Biochemist: The target is a bacterial Pleckstrin homology domain-containing protein from the Cyanobacteriota/Melainabacteria group, and the binder is a 70-residue minibinder.

Target sequence: MIDIEDLAEKFKNKLTLAKETEEYKNTVIEPVVNKIFNEEFAGIFQTITESLNKKLQCNAVNFKSEGKNRFFIEGRFHRIIFQKGKIEIPDNVIKTTIIPLYIWKGVTKHLTPISFTINPDSHDIKWSFDSPENYAKNLFSKLVDDDDFFM

Starting binder: MRVMNFEERLHVFRVMRKALKEKGYKEVKNDEDFRFLFYRVVELIKKNDLSLEEDIIESLFEEAIKEFKN

Here is the predicted structure of the unmutated complex.
């Protein structure tokens, strides 16, 4: 026979832990992750697009951010969206996934997922690629060779 | 220095949050202040290998607030 009071207590403890974990993530972890995503990753794309448009004296490629969780790069008929995913804490390391989507004339193509981790003690950041600068340079190099991006 | 896992960090967070609600420390104006003080309390526990009893955590929170105020 199931002891409903014992079961209810176990569910209550798990629900409380989940709620407290979410509050901890939102209060302590998410602001740090958002700062890195928007300043160290998105900021590189903003700098490159602004410099490029200034050099070309036109709005060839536009940067736009939407809230704290995504930004995009827009050409004439193209959009690349970078969406910050959920925060995970595997082995006491803070991990964040970034999901890149390429949209051309309404057709969506998923680009290779990327990620970064934060050491909670040292605050060292590790990217799943060389660096935000190199990732962005490689992306723009591919876009220059993509005839569809300009059409 | 002592390694603190996720459950230990969450416990410190819970105690500090409870203390803030009960005592209302006016020096702590927003979540950014709280987050800074949380990291300082964790640092003090690790450096001094302190226990995670609520009285100790609260004492460290108040000490961190004094530092923050200055």
């Amino acid at each position: 026979m199931i002891d409903i009071e014992d079961l209810a207590e176990k569910f209550k403890n798990k629900l409380t832990l989940a709620k407290e974990t979410e509050e901890y993530k939102n209060t302590v972890i998410e602001p740090v992750v958002n700062k890195i995503f928007n300043e160290e990753f998105a900021g590189i794309f903003q700098t490159i697009t602004e410099s490029l448009n200034k050099k070309l004296q036109c709005n060839a490629v536009n940067f736009k951010s939407e809230g704290k969780n995504r930004f995009f790069i827009e050409g004439r008929f193209h959009r690349i969206i970078f969406q910050k995913g959920k925060i995970e804490i595997p082995d006491n390391v803070i991990k964040t996934t970034i999901i890149p989507l390429y949209i051309w004339k309404g057709v969506t193509k998923h680009l290779t997922p990327i990620s970064f981790t934060i050491n909670p003690d040292s605050h060292d950041i590790k990217w799943s690629f060389d660096s935000p600068e190199n990732y962005a340079k490689n992306l723009f190099s591919k876009l220059v060779d993509d005839d569809d991006f300009f059409m | 220095m002592r390694v603190m896992n996720f459950e230990e960090r969450l416990h410190v967070f819970r105690v500090m949050r409870k203390a803030l609600k009960e005592k209302g420390y006016k020096e702590v104006k927003n979540d950014e202040d709280f987050r800074f003080l949380f990291y300082r309390v964790v640092e003090l526990i690790k450096k001094n290998d302190l226990s995670l009893e609520e009285d100790i955590i609260e004492s460290l929170f108040e000490e961190a607030i004094k530092e923050f105020k200055n």

Where is the site?

Structural biologist: It covers the target's helical stretch from L17 to V32, plus loop residues I89, N92, P120 and D121 and strand residue H123. Every structure and verdict here is a computed prediction, untested by experiment.

Biochemist: Is the interaction likely to be reinforced by the binder swaps R9E/F13K?

Structural biologist: No, it is likely undermined severely. In the starting design, R9 forms a salt bridge with target D121, while F13 rests against target E23, Y24, T27 and V28. The variant has no reliable pose. Plausibly, glutamate repels the aspartate and lysine puts a charge where a nonpolar ring fits.

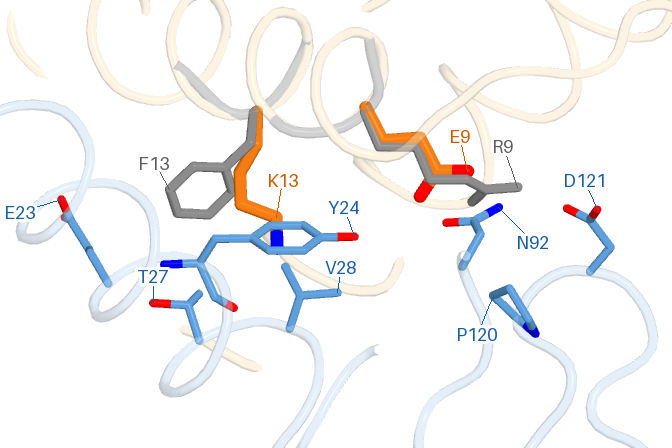
R9E/F13K overlaid on the earlier pose near target Y24, V28 and D121, with old side chains gray, new ones orange and target residues blue. These views use one predicted model apiece and draw its polar contacts as dashes; some don't hold up in repeat predictions, and the text doesn't count them.

Biochemist: Does the binder bind better with F6N/F13T?

Structural biologist: No, it is predicted to bind worse. F6 normally lies against target T21, Y24 and I89, so both rings flanking that tyrosine give way to small polar groups. The placement becomes uncertain, perhaps because too little surface is buried.

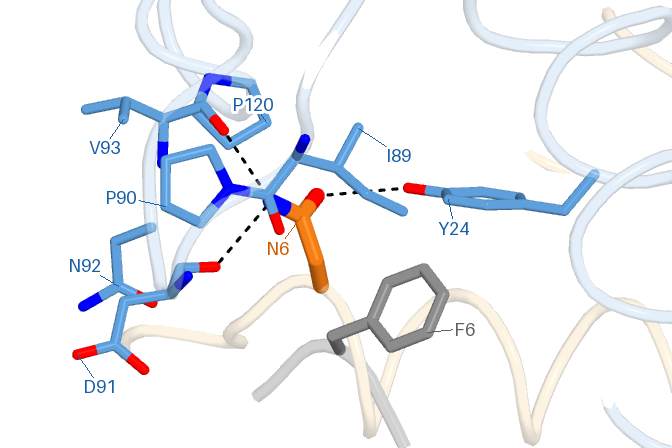
F6N beside target Y24, I89 and N92.

Biochemist: Should I worry that F6E/L10Y might wreck binding?

Structural biologist: Yes, binding is predicted to worsen. F13 stays, but the ring at 6 becomes an acid, and L10, which touches target E20 and Y24, grows bulkier. Charge beside target I89 or crowding could be responsible, though no dependable pose emerges.

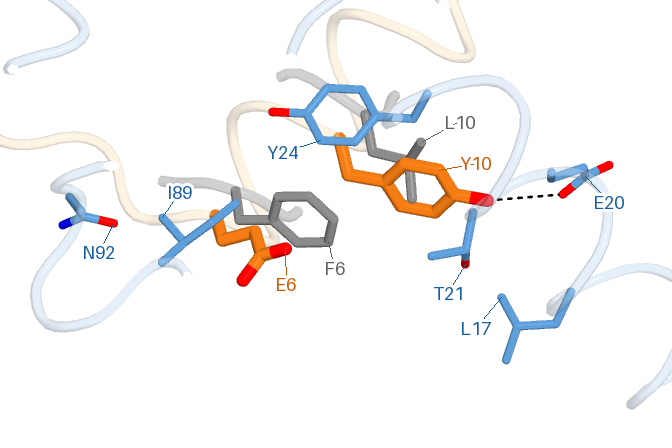
F6E/L10Y near target E20, Y24 and I89.

Biochemist: Would the F6Y/K18R variant lose grip on the target?

Structural biologist: No, its predicted grip tightens, making it the current lead. Y6 still meets target Y24 and I89, trading T21 for N92. R18 forms a salt bridge with target E20, where K18 has no lasting contact. Binder V3 and M4 also engage target D121, and R9 hydrogen-bonds to the backbone of target P120. Either swap could drive the gain.

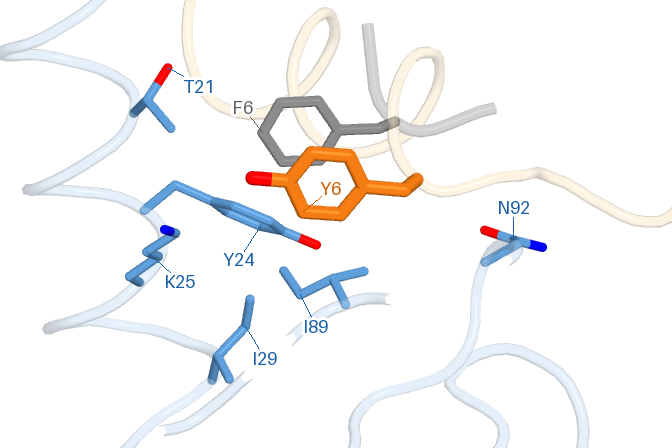
F6Y among target T21, Y24, I89 and N92.

Biochemist: Is R14H/R17G likely to strengthen the interaction?

Structural biologist: No, it likely weakens it greatly. The lead's R14 and R17 pair with target E20 and E23, respectively. Both arginines go, glycine may destabilize the first helix, and the model cannot place the binder with confidence.

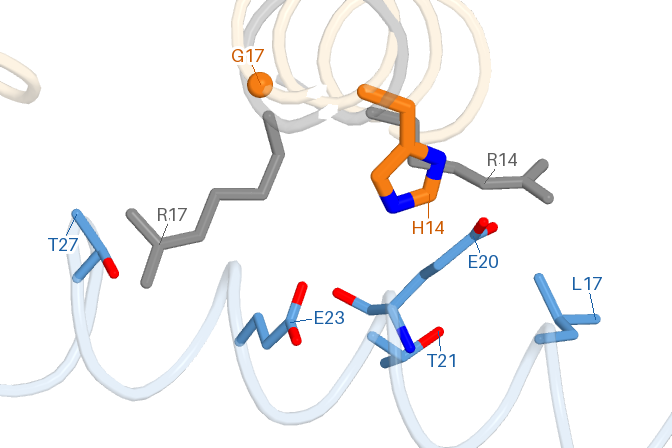
R14H/R17G facing target L17, E20 and E23.

Biochemist: Does Y6F/N48E bind the target better?

Structural biologist: No, worse in the prediction. F6 keeps target Y24 and I89, with a backbone hydrogen bond to N92 replacing the tyrosine's packing there. Position 48 makes no stable contact either way. That suggests the hydroxyl is useful, although the added negative charge could also matter.

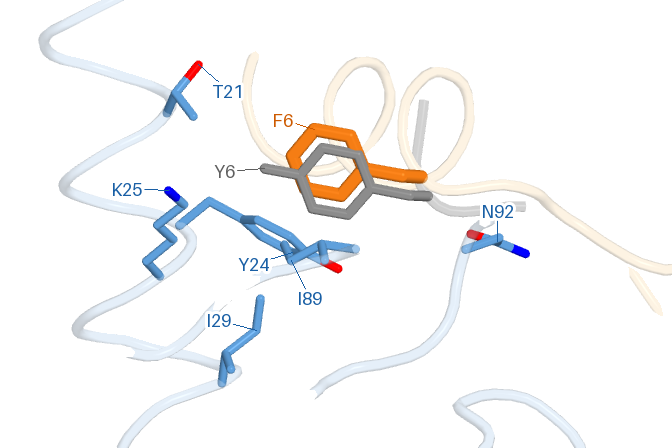
Y6F near target Y24, I89 and N92.

Biochemist: I'm worried R2Y/K21E might damage binding. Should I be?

Structural biologist: Yes, expect weaker binding. K21 sits near target K19 but forms a salt bridge with target E23, and glutamate turns that pairing into a likely repulsion. R2 only grazes target D121 and Y2 makes no consistent contact, so I suspect position 21 more.

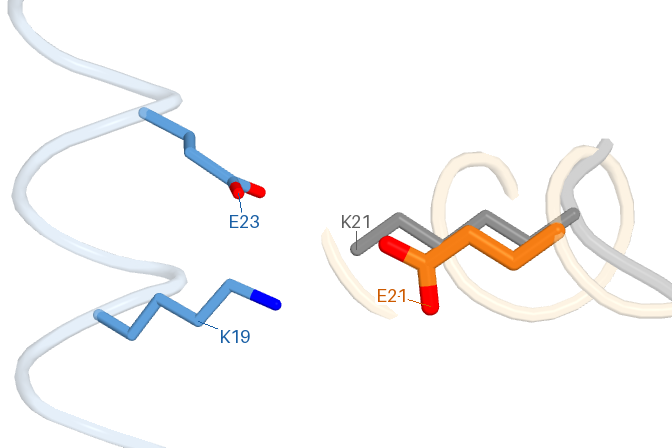
K21E near target K19 and E23.

Biochemist: Would N5K/F38W loosen its hold?

Structural biologist: No, the modelled hold stays about the same, so the lead is unchanged. W38 covers target Y24 and V28 as F38 does, and either residue at 5 just brushes target N92. Binder R17 gains a hydrogen bond to target T27, while V3 and M4 release target D121 and Y39 leaves target V28. The larger ring appears tolerated.

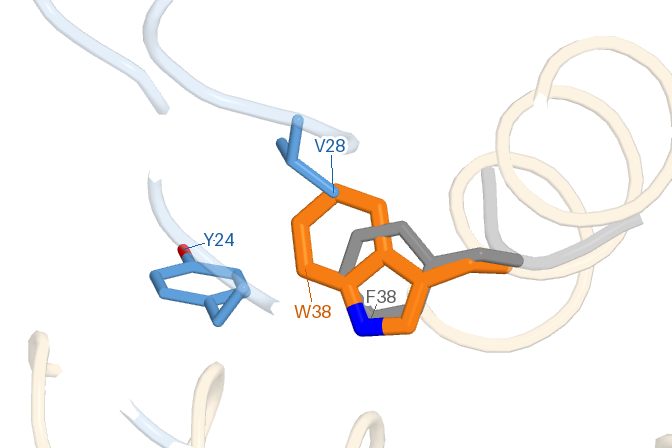
F38W against target Y24 and V28.

Biochemist: Is the interaction likely to be reinforced by R14N/R18N?

Structural biologist: No, it is likely undermined. Both salt bridges to target E20 disappear. N14 still hydrogen-bonds to that glutamate but no longer reaches target L17, and N18 has no regular partner. Binder V3 and M4 also lose target D121. Short, neutral amides seem a poor substitute for long, positive side chains.

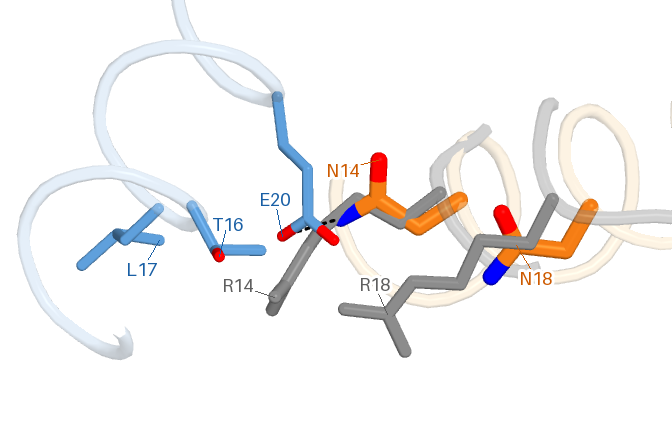
R14N/R18N near target L17 and E20.

Biochemist: Does the binder do better with R9H/F34V?

Structural biologist: Yes, predicted binding improves, and this becomes the current lead. H9 keeps the hydrogen bond to the backbone of target P120 and lies against D121, giving up the salt bridge. V34 settles onto target T27, which F34 scarcely reaches, while binder V3 loses target D121. Smaller side chains may seat the helices better, but neither swap is tested alone.

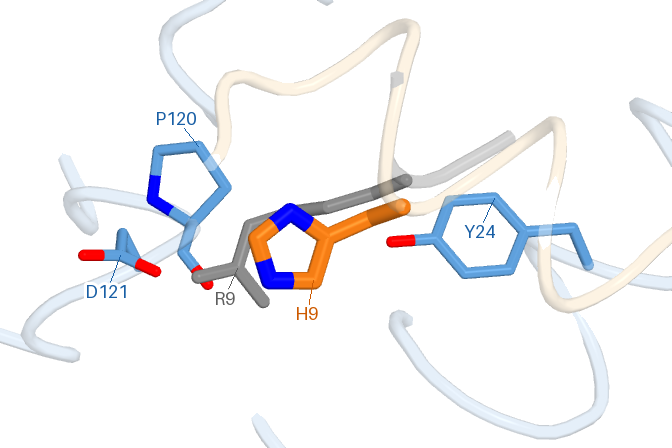
R9H beside target Y24, P120 and D121.

Biochemist: Should I be concerned about H9F/R14E?

Structural biologist: Yes, binding is predicted to worsen sharply. F9 touches target P120 and D121, but its ring cannot make histidine's hydrogen bond. E14 sets a negative charge against target E20, probably replacing attraction with repulsion.

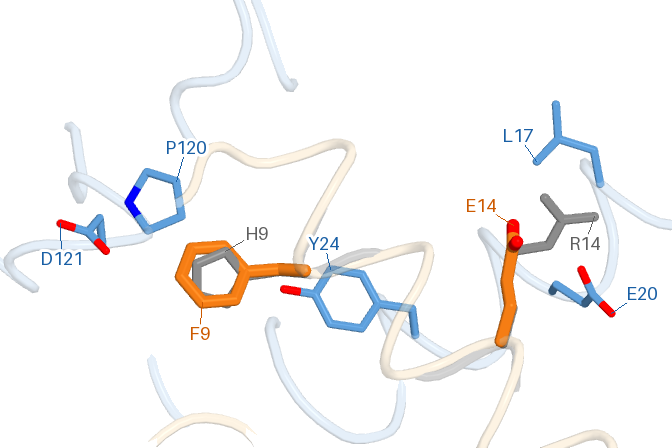
H9F/R14E near target E20, P120 and D121.

Biochemist: Would R14Q/R35I cost it grip?

Structural biologist: Yes, the computed grip loosens a great deal. Q14 loses the salt bridge and only skims target L17, E20 and T21. R35 hydrogen-bonds to the backbone of target T27 and stretches across V28 and P31, whereas the shorter I35 merely touches T27. Binder H9 loses its hydrogen bond and V34 its packing, suggesting that the disturbance spreads.

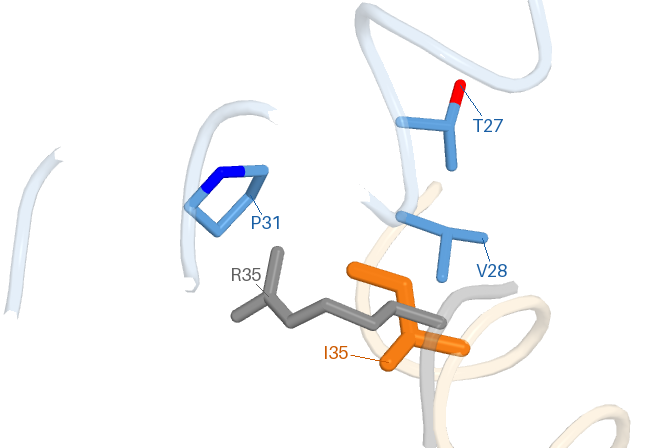
R35I beside target T27, V28 and P31.

Biochemist: Is L10M/F13D likely to reinforce the interaction?

Structural biologist: No, it likely undermines it badly, leaving no trustworthy pose. The lead's L10 sits against target T21 and Y24, and methionine is a fairly conservative replacement. I suspect D13 more, since it removes the ring and would bring an acid near target E23.

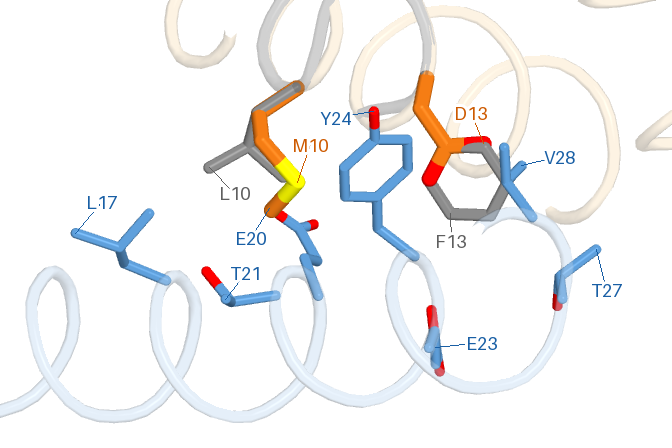
L10M/F13D overlaid on the earlier pose near target T21, E23, Y24 and V28.

Biochemist: Does V34M/K46Y bind better?

Structural biologist: No, it is modelled as worse. M34 touches target T27 just as valine does, but Y46 hardly reaches target D121, with which K46 forms a salt bridge. Losing that charge pair is the likelier cause, even though binder V3 regains contact with the aspartate.

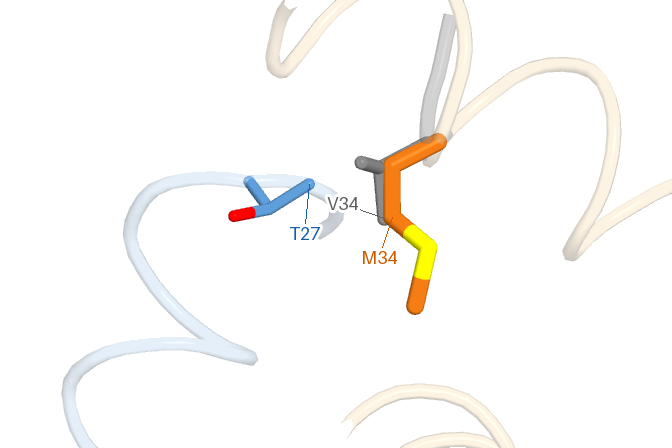
V34M next to target T27.

Biochemist: Might H9R/F13V wreck binding?

Structural biologist: Yes, predicted binding falls steeply, and the pose is unresolved. Arginine at 9 is compatible with earlier leads, so suspicion falls on V13. Valine is nonpolar, but probably too small to span target E23, Y24, T27 and V28.

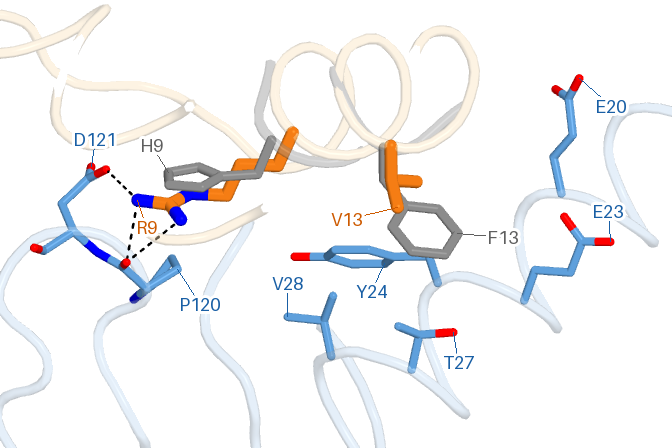
H9R/F13V near target Y24, V28, P120 and D121.

Biochemist: Would the Y6M/F13V variant lose its grip?

Structural biologist: Yes, its expected grip is far looser, with no convincing placement. The tyrosine that meets target Y24, I89 and N92 becomes a flexible chain, and the ring at 13 goes too. Hydrophobicity alone seems insufficient, but with V13 present I cannot judge M6 separately.

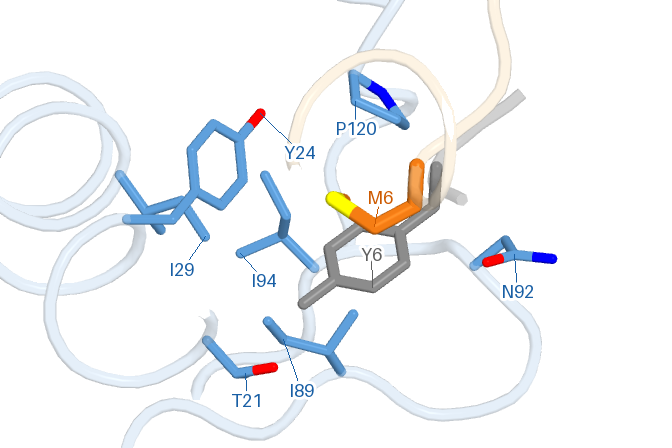
Y6M among target Y24, I89 and N92.

Biochemist: Is the interaction likely to be strengthened by M4D/K46R?

Structural biologist: No, it is likely much weaker. R46 preserves the salt bridge to target D121, but D4 loses the backbone hydrogen bond M4 makes there. Binder H9 gains contact with target P120, and Y39 hydrogen-bonds to target H123. Repulsion between the aspartates is plausible, though the contacts hardly explain so large a drop.

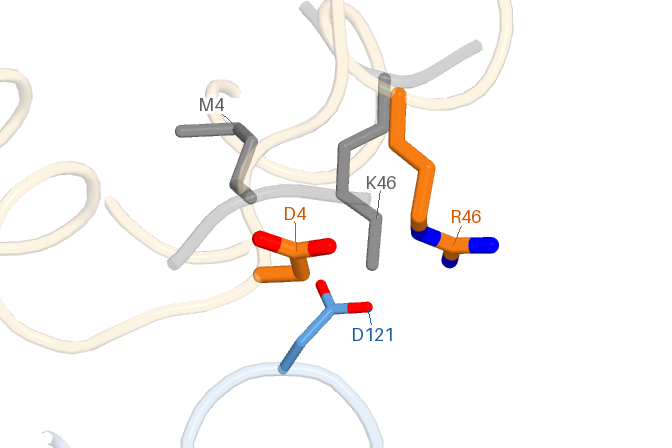
M4D/K46R around target D121.

Biochemist: Does the binder bind better with F38Y/D49N?

Structural biologist: Yes, better by prediction, so it becomes the current lead. Y38 retains the packing on target Y24 and V28 and adds a hydrogen bond to Y24. Binder H9 shifts its hydrogen bond from the backbone of target P120 to D121. Position 49 has no persistent contact before or after, so the hydroxyl is the visible explanation, although removing a negative charge may help.

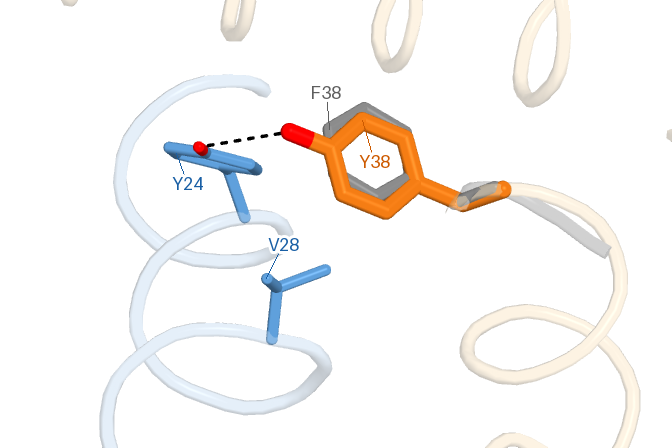
F38Y against target Y24 and V28.

Biochemist: Which design is best overall?

Structural biologist: That one, carrying F6Y/R9H/K18R/F34V/F38Y/D49N. Its modelled interface is confident, and it is predicted to bind far better than the starting design.

Final binder: MRVMNYEEHLHVFRVMRRALKEKGYKEVKNDEDVRFLYYRVVELIKKNNLSLEEDIIESLFEEAIKEFKN

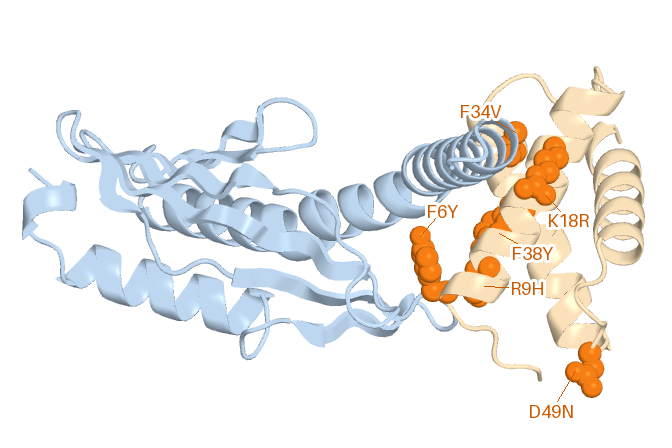
The whole final complex, with the target pale blue, the binder pale orange and side chains that differ from the start as orange spheres.

Biochemist: So what does this target want from a binder?

Structural biologist: The predictions favor aromatic rings at binder positions 6, 13 and 38 around target Y24, with leucine at 10 alongside. Tyrosine appears in the improved designs at 6 and 38, and every variant lacking F13 fares worse, though always with a second swap.

They also favor long, positive side chains facing the target's acids: binder R14 and R18 at E20, R17 and K21 at E23, and K46 at D121. Binder H9 and the backbone of M4 supply hydrogen bonds to target D121, while V34 and the far-reaching R35 cover target T27 and its surroundings.

The changes to avoid, by these predictions, are shrinking the rings, shortening the arginines at 14, 17, 18 and 35, and placing acids opposite target E20, E23 or D121.